# Nucleotidyltransferase Domain Minibinder: A Trial-by-Trial Walkthrough

The target is a nucleotidyltransferase domain-containing protein, and the sequence shown may be one domain of it.

Target sequence: MAGRSARSRLDPVVVDFARRLAGALRLERLILFGSRARGDHLLTSDYDFIIVSPDFEGQPFVQRGLALYDLWEGDAEFDALCYTPAEFERKRRQLGIVQSAVNEGIEVELDRGQRHNRP

Starting binder, a 67-residue minibinder and the first template: MTLEEIYKKALKIFVEGLKKGYSRAKTKELIVAALSKYEPYAARLADQLHSNYDKDPDFAKEVKALM

Predicted structure:
Amino acid sequence: MAGRSARSRLDPVVVDFARRLAGALRLERLILFGSRARGDHLLTSDYDFIIVSPDFEGQPFVQRGLALYDLWEGDAEFDALCYTPAEFERKRRQLGIVQSAVNEGIEVELDRGQRHNRP
Amino acid sequence: MTLEEIYKKALKIFVEGLKKGYSRAKTKELIVAALSKYEPYAARLADQLHSNYDKDPDFAKEVKALM
């Protein structure tokens, strides 16, 4: 039985969100950060995400996350920083929240094997 | 109103709230009041404006340039 370590299990609501995101957009990266990633959260704490997709190109920054509220099924709220791949690569090389999230957050595994998804 | 028009109206109220030193709660109340026909979108938009402003330095710089 080949699987991930039992000690790295994600909250089911996060796994469900990743699945729904992948169905709605070309999802390249999903990173959980903040208290939920560190494990020092309250039950009411927001979920903090970085979401990376080429589909955000041409959209005003704040509006990118608004379309995603209907995909979230958690009881607590979520908060998203939504970047194109180019934006994400630039920001991860700068001191700040994106670099911290890459270093200290939990990258949510996407089912990306050798398969190709086409729109 | 189009989504772009709704966004621009919310952004204008957000910028004015920053200029006047309003709390997040007061600015959110003003955005929701102005766009009450578009709930729950108006409340979500206010929350995302504040969160993205707090967490993304490039967005914060863009907003400050409007002040």
């Amino acid at each position: 039985m080949a699987g991930r370590s039992a000690r790295s299990r994600l909250d089911p609501v996060v796994v469900d969100f990743a699945r729904r995101l992948a169905g709605a957009l070309r999802l390249e990266r999903l990173i959980l950060f903040g208290s939920r990633a560190r494990g020092d959260h309250l039950l009411t704490s927001d979920y903090d995400f970085i979401i990376v997709s080429p589909d955000f190109e041409g959209q005003p920054f704040v509006q990118r996350g608004l379309a995603l509220y209907d995909l979230w099924e958690g009881d607590a709220e979520f908060d998203a920083l939504c970047y194109t791949p180019a934006e994400f690569e630039r920001k991860r090389r700068q001191l700040g929240i994106v670099q911290s999230a890459v270093n200290e957050g939990i990258e949510v595994e996407l089912d990306r094997g050798q398969r190709h998804n086409r729109p | 109103m189009t989504l772009e028009e709704i966004y621009k109206k919310a952004l204008k109220i957000f910028v004015e709230g920053l200029k006047k030193g309003y709390s997040r709660a007061k600015t959110k109340e003003l955005i929701v009041a102005a766009l009450s026909k578009y709930e729950p979108y108006a409340a979500r938009l206010a929350d995302q404006l504040h969160s993205n402003y707090d967490k993304d330095p490039d967005f914060a710089k863009e907003v400050k340039a409007l002040m």

Every structure and outcome described here is computed by a structure prediction model, not measured, and real binding may differ.

## Trial 1: Gln48→His

The first swap replaces Gln48, on the binder's helix 3, with His. It scores below the template, which stays as it is. In the template, Gln48 rests against the target's Leu66. His48 turns to the target's Tyr69 instead, touching it and hydrogen-bonding to it. Elsewhere, binder residues Tyr41, Leu49 and Asn52 lose contacts with the target's Leu66, Val62 and Phe61. The new hydrogen bond probably doesn't repay those losses.

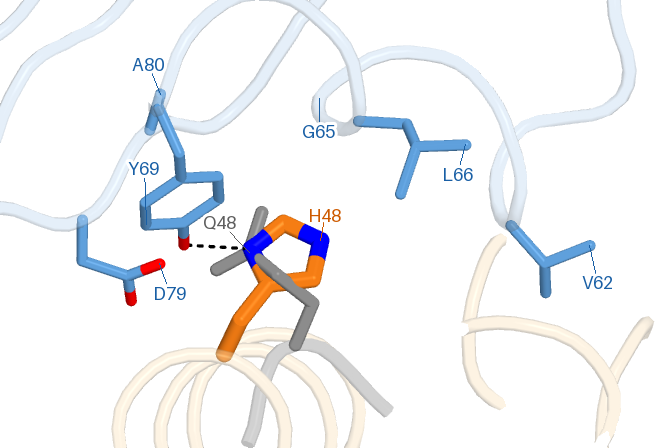
Close-up of Gln48→His, with the old side chain gray, the new one orange and the target's residues, including Leu66, Tyr69 and Asp79, blue. The close-ups each come from a single predicted structure, whose polar contacts are dashed; the text follows the consensus of the predictions, so the two can differ.

## Trial 2: Asp56→Tyr

Asp56 sits in the loop after helix 3, and here it becomes Tyr. The variant scores far below the template and is dropped. Asp56 does three jobs: it touches the target's Phe61, hydrogen-bonds to Tyr83 and forms a salt bridge with Lys91. With Tyr56, the model finds no placement of the binder it can trust, so there are no new contacts to read. A likely reason is the lost negative charge, since tyrosine cannot pair with Lys91 as an acid does.

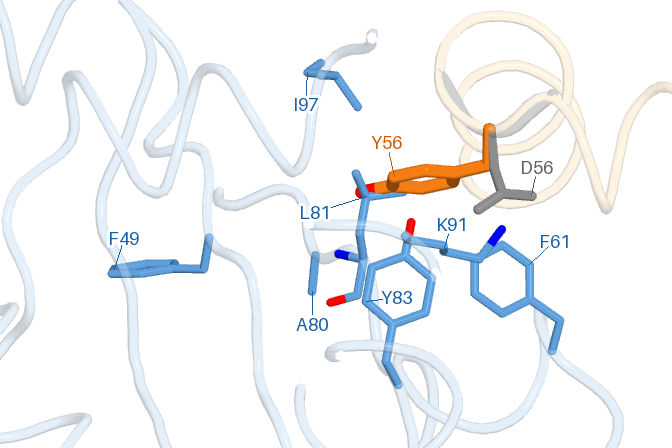
Close-up of Asp56→Tyr, the variant laid onto the earlier design's pose, with the target's Phe61, Tyr83 and Lys91 among the residues drawn.

## Trial 3: Leu45→Ile

On helix 3, Leu45 gives way to Ile, a side chain of the same size but a different shape. The result is level with the template, which is kept. Leu45 lies against the target's Leu66, while Ile45 meets Tyr69 as the whole pose shifts. Binder residues Tyr41 and Leu49 lose their contacts with Leu66 and Val62, but Glu4 and Leu11 pick up contacts with those same two target residues. The exchange seems to balance, as one greasy side chain stands in for another.

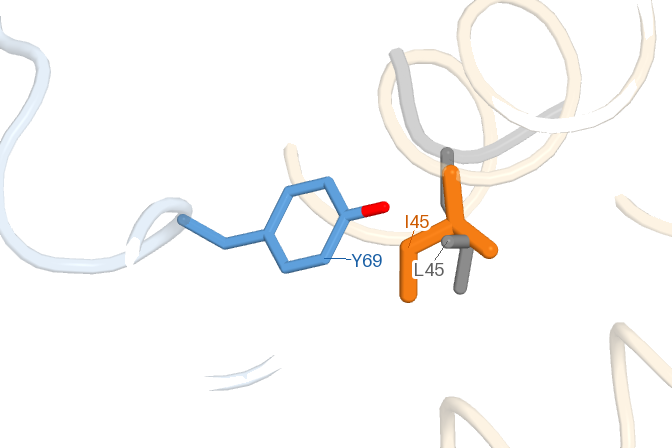
Close-up of Leu45→Ile, the old binder laid onto the new pose, with the target's Tyr69 drawn.

## Trial 4: Glu4→Lys

This swap reverses a charge on helix 1, turning Glu4 into Lys. It makes no real difference to the score, and the template stands. Both side chains only graze the target's Gln63. Because Gln63 is uncharged, neither sign of charge has an obvious partner there, which fits the flat result.

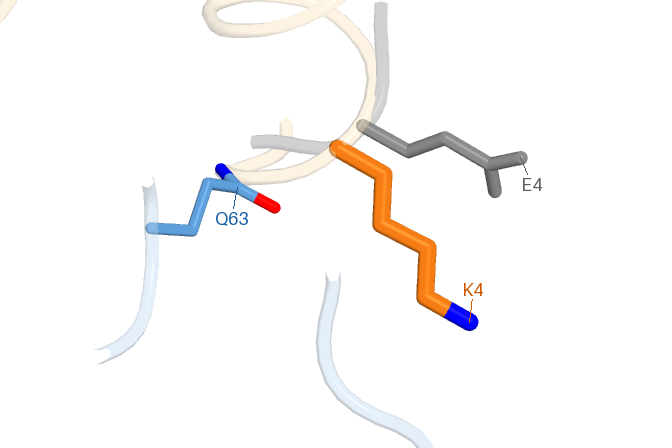
Close-up of Glu4→Lys beside the target's Gln63.

## Trial 5: Asp58→Asn

Asp58, on helix 4, becomes Asn, which is nearly the same size but neutral. It lands far below the template and goes no further. In the template, Asp58 forms salt bridges with two basic target residues, Arg90 and Lys91. The Asn58 variant yields no pose the model is sure of. Since charge is the main thing that changes, the loss of those salt bridges is the likeliest cause.

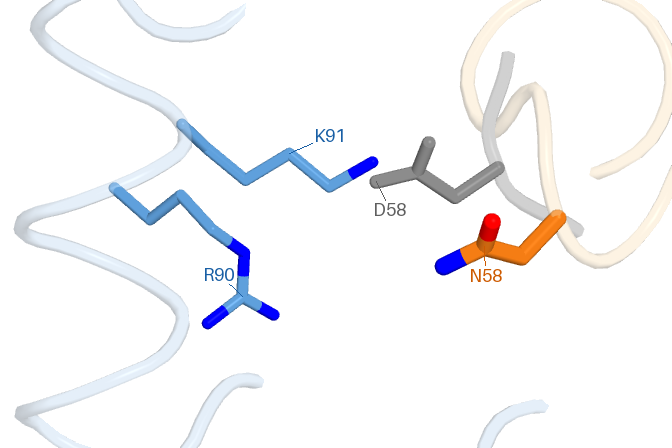
Close-up of Asp58→Asn, facing the target's Arg90 and Lys91.

## Trial 6: Lys55→Arg

Here one basic residue on helix 3 replaces another: Lys55 becomes Arg. The design scores below the template, so Lys55 remains. Both side chains form salt bridges with the target's Asp48 and Asp79, and both touch Ile97. Arg55 gives up Leu81 and reaches Phe33 instead, while binder residues Asn52 and Asp56 lose their contacts with the target's Phe61. Charge alone therefore isn't enough, and arginine's bulkier head group may fit less well.

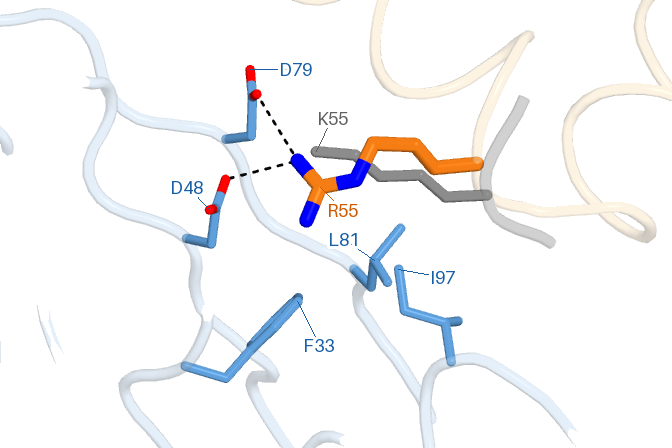
Close-up of Lys55→Arg, with the target's Phe33, Asp48, Asp79, Leu81 and Ile97.

## Trial 7: Gln48→Glu

Position 48 returns, this time with Gln48 changed to Glu, similar in size but negatively charged. This too falls below the template, which is unchanged. Glu48 keeps the contact with the target's Leu66, but its charge now sits close to the target's Asp79, also negative. Nearby, the binder's Asn52 loses its side-chain hydrogen bond to the backbone of Ala80. Repulsion between the two acids is a plausible reason for the drop.

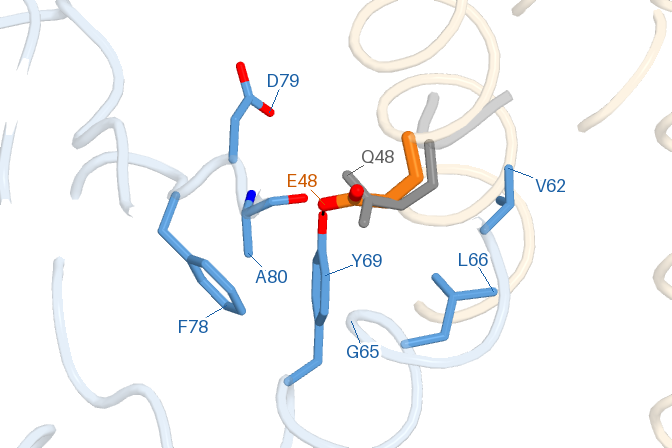
Close-up of Gln48→Glu, with the target's Leu66, Asp79 and Ala80 among the residues drawn.

## Trial 8: Leu49→Arg

Leu49, on helix 3, is exchanged for Arg, which is long and charged. The score drops below the template's, and Leu49 is retained. Leu49 rests on the target's Val62, whereas Arg49 hardly meets it. The pose moves, and binder residues Tyr41 and Leu45 both lose Leu66, though Leu11, Asp58 and Glu62 gain contacts with Val62, Phe61 and Pro60. A charged group is probably a poor match for greasy Val62.

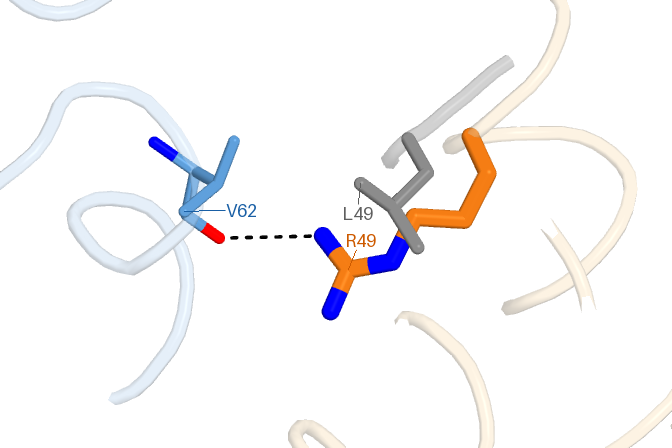
Close-up of Leu49→Arg next to the target's Val62.

## Trial 9: Leu3→Met

Near the start of helix 1, Leu3 is swapped for Met, another greasy side chain. The variant scores far below the template and is set aside. Leu3 meets the target through its backbone, which hydrogen-bonds to Gln63. With Met3, the model no longer commits to a pose. Methionine has the same backbone, so the known contacts don't explain so large a drop.

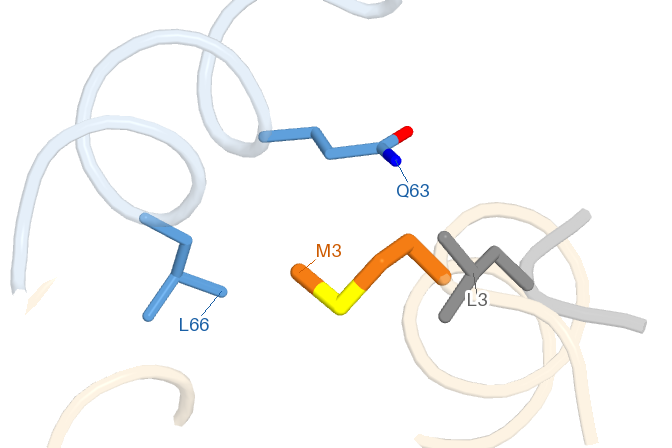
Close-up of Leu3→Met, with the target's Gln63 and Leu66.

## Trial 10: Phe59→Leu

On helix 4, Phe59 becomes Leu, which is greasy but has no aromatic ring. This scores far below the template, so Phe59 stays. Phe59 lies against the target's Phe61 and Val62. Once it is Leu59, no dependable pose emerges. The smaller side chain probably covers this greasy patch less well.

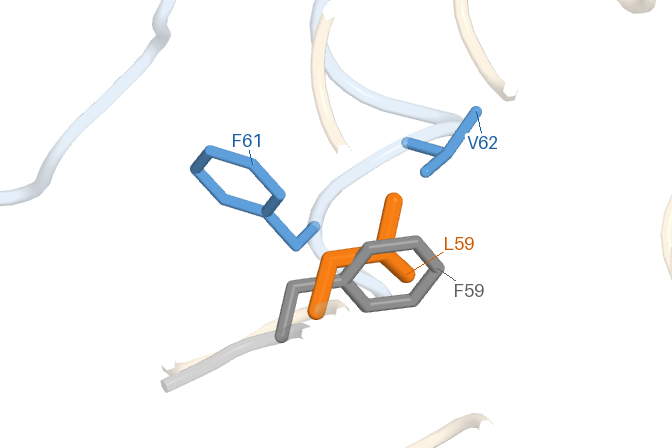
Close-up of Phe59→Leu, with the target's Phe61 and Val62.

## Trial 11: Gln48→Asn

Gln48 is now shortened to Asn, which keeps the amide group. The outcome is below the template, and the swap is not carried forward. Asn48 touches the target's Tyr69 rather than Leu66, and the pose shifts. Binder residues Tyr41 and Leu45 lose Leu66, and Leu49 loses Val62. New hydrogen bonds from Tyr7 and Glu62 to the target's backbone don't make up for this. The shorter reach may be to blame.

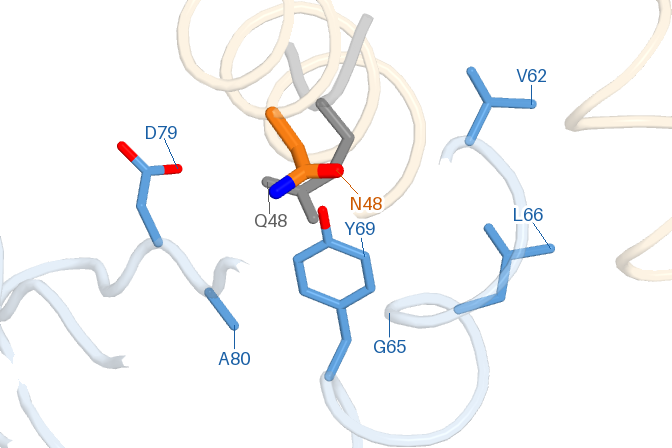
Close-up of Gln48→Asn, with the target's Leu66, Tyr69 and Asp79 among the residues drawn.

## Trial 12: Tyr38→Asp

Tyr38, on helix 2, has no steady contact with the target, and here it becomes Asp. The variant scores above the template and becomes the new template. Asp38 doesn't touch the target either. What changes is the neighbouring Tyr41, which leaves the target's Leu66, settles against Tyr69 and hydrogen-bonds to Asp70. That new bond may contribute to the gain, but the contacts don't show how residue 38 brings it about.

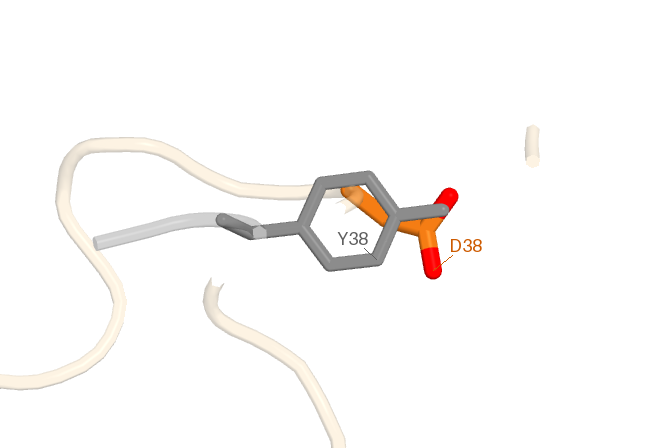
Close-up of Tyr38→Asp, with no target residue close enough to be drawn.

## Trial 13: Asn52→Leu

With Asp38 in place, polar Asn52 on helix 3 becomes greasy Leu. The design scores far below the template, which holds. Both side chains touch the target's Phe61 and Val62, and Leu45 even gains a contact with Val62. Against that, binder residues Tyr7 and Asp56 lose Gln63 and Phe61. Leucine's side chain cannot hydrogen-bond as asparagine's can, which may matter here, though the contacts don't account for the size of the drop.

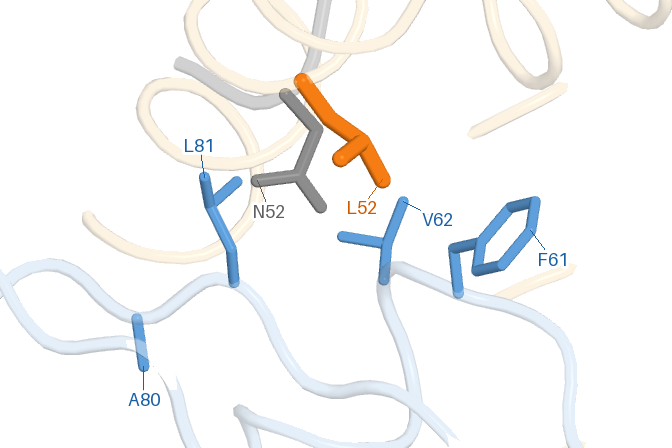
Close-up of Asn52→Leu, with the target's Phe61, Val62, Ala80 and Leu81.

## Trial 14: Gln48→His, on the current template

The swap from the first trial is repeated on the newer template. It scores far below, and Gln48 stays. In this template, the Gln48 side chain hydrogen-bonds to the backbone of the target's Ala80; His48 bonds to Asp79 instead. The pose shifts, costing Leu49 its contact with Val62 and Asn52 its contact with Phe61. As before, histidine finds a hydrogen bond of its own, but the surrounding contacts appear to suffer.

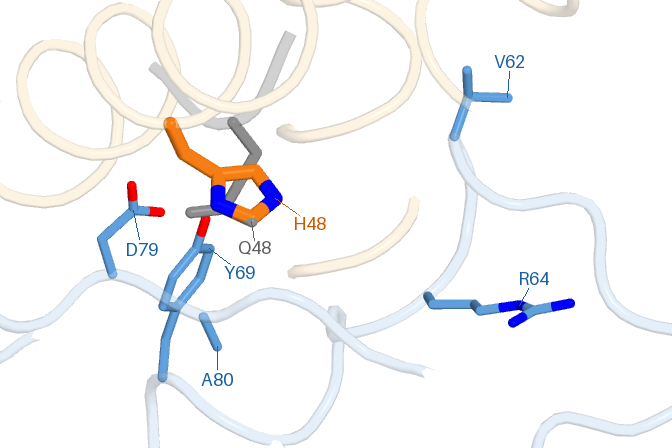
Close-up of Gln48→His on the newer template, with the target's Tyr69, Asp79 and Ala80 among the residues drawn.

## Trial 15: Leu3→Gln

Leu3 on helix 1 is changed again, now to polar Gln. The score is about even with the template's, and the template is kept. Leu3 just brushes the target's Gln63 in this template, while residue 3 as Gln hydrogen-bonds to Gln63 through its backbone. Since the side chain has little to do in either case, a change in its polarity may matter little.

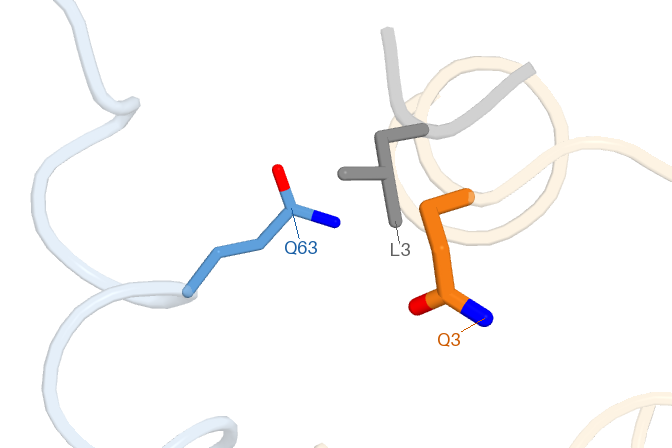
Close-up of Leu3→Gln beside the target's Gln63.

## Trial 16: Phe59→Tyr

Phe59 on helix 4 becomes Tyr, which keeps the ring and adds a hydroxyl. It scores far below the template and is rejected. The contacts look the same before and after, with both rings against the target's Phe61 and Val62. The added polar group may sit badly in such greasy surroundings, but the contacts themselves don't reveal the cause.

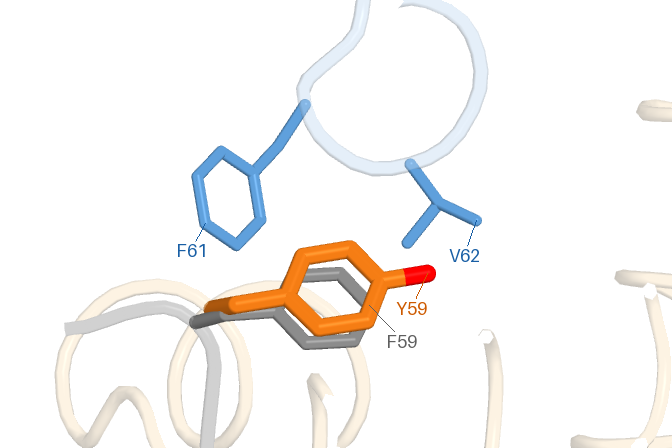
Close-up of Phe59→Tyr, with the target's Phe61 and Val62.

## Trial 17: Leu45→Trp

Leu45 on helix 3 is enlarged to Trp. The result is below the template, so Leu45 remains. Leu45 touches only the target's Leu66, whereas Trp45 spreads over Val62, Gln63 and Leu66. Binder residues Leu3, Arg44 and Gln48 gain contacts too, and only Tyr7 loses one, with Gln63. More contact does not bring a better score here; the bulk of tryptophan may carry a cost that the contacts don't show.

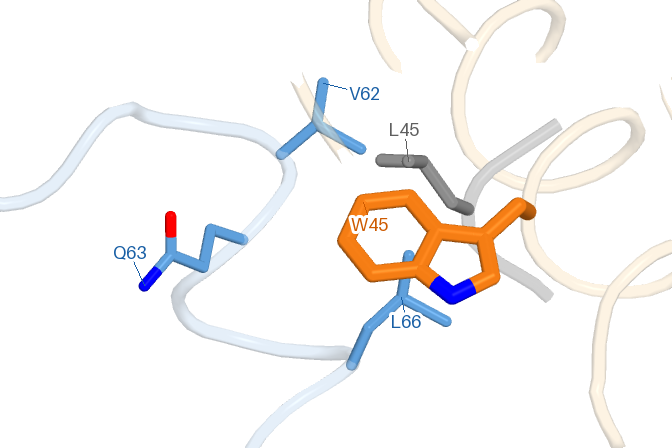
Close-up of Leu45→Trp, with the target's Val62, Gln63 and Leu66.

## Trial 18: Tyr41→His

In the loop before helix 3, Tyr41 becomes His, a smaller aromatic ring. This scores above the template and replaces it. His41 keeps everything Tyr41 does, touching the target's Tyr69 and Asp70 and hydrogen-bonding to Asp70. Around it, the binder's Glu39 gains a contact with Leu66, and the side chain of Arg44 hydrogen-bonds to the backbone of Tyr69. The smaller ring may leave room for these neighbours.

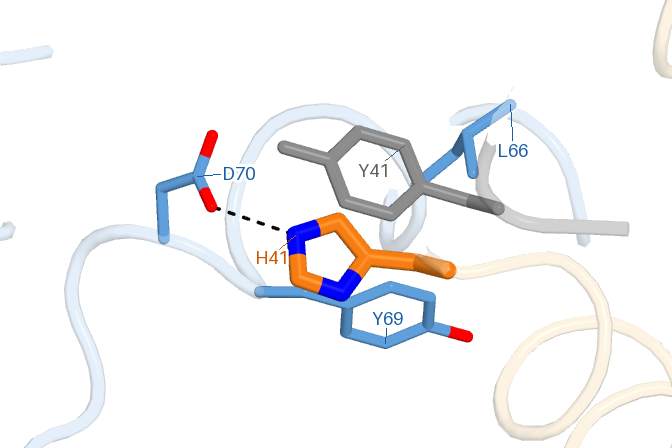
Close-up of Tyr41→His, with the target's Leu66, Tyr69 and Asp70.

## Trial 19: Leu11→Phe

Leu11, on helix 1, has no steady contact with the target, and it is now swapped for Phe. The design scores above the template and takes its place. Phe11 doesn't touch the target either. Gln48 moves from the target's Val62 to Asp79, and Arg44 loses its hydrogen bond to the backbone of Tyr69. These small trades don't explain the gain.

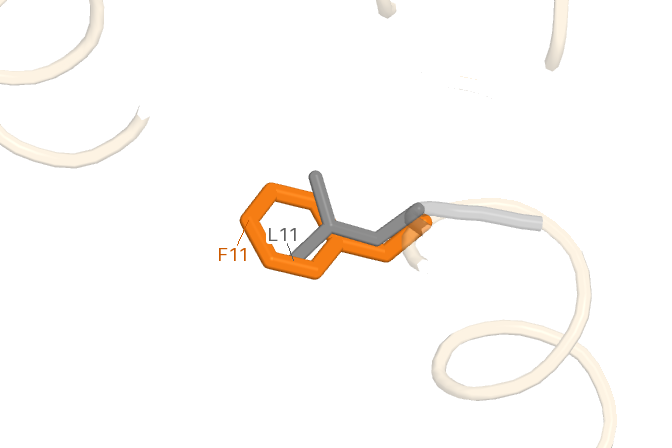
Close-up of Leu11→Phe, with no target residue close enough to be drawn.

## The final design

The best design carries three swaps, Tyr38→Asp, Tyr41→His and Leu11→Phe. It scores far above the starting binder, and its predicted interface is confident.

Final binder: MTLEEIYKKAFKIFVEGLKKGYSRAKTKELIVAALSKDEPHAARLADQLHSNYDKDPDFAKEVKALM

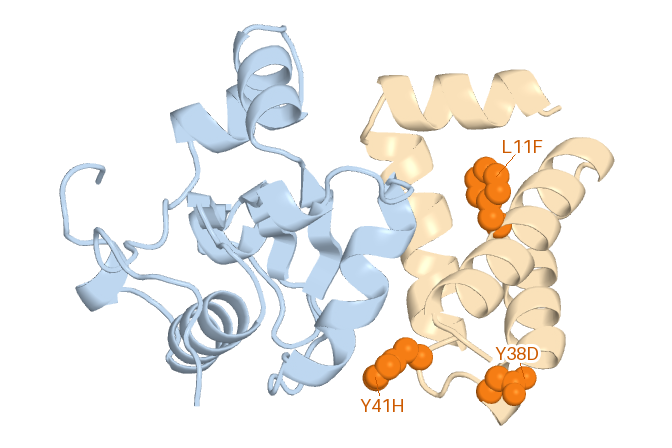
The whole final complex, with the target pale blue, the binder pale orange and the side chains that differ from the start shown as orange spheres.

## What this target wants from a binder

The predictions favor a binder whose helix 3 and helix 4 match a target surface of greasy patches edged with charge. At the basic edge, Arg90 and Lys91, they favor acids at binder positions 56 and 58; losing either one is costly. At the acidic edge, Asp48 and Asp79, they favor lysine at 55, with arginine weaker despite keeping both salt bridges.

Over the target's Phe61 and Val62, position 59 favors phenylalanine, since both leucine and tyrosine fall far behind. Leucine suits position 49, where arginine does worse. Position 45 accepts leucine or isoleucine against Leu66, but not the bulk of tryptophan. Asparagine is favored at 52, where its side chain hydrogen-bonds to the backbone of Ala80 in both the starting and final designs.

Position 48 favors glutamine over histidine, glutamate and asparagine, so an added negative charge near Asp79 is best avoided. Histidine at 41 is favored over tyrosine for meeting Tyr69 and Asp70. Position 4 tolerates a reversed charge, and position 3 takes glutamine but not methionine, a contrast that remains unexplained and was seen on different templates.

Tyr7, Arg44 and Ser51 also contact the target in the final design, but no swap tests them. Two of the three gains, at 38 and 11, come from residues that never touch the target, so positions away from the interface deserve attention too. Finally, neither an extra hydrogen bond nor a wider contact guarantees a better prediction: histidine at 48 and tryptophan at 45 show as much.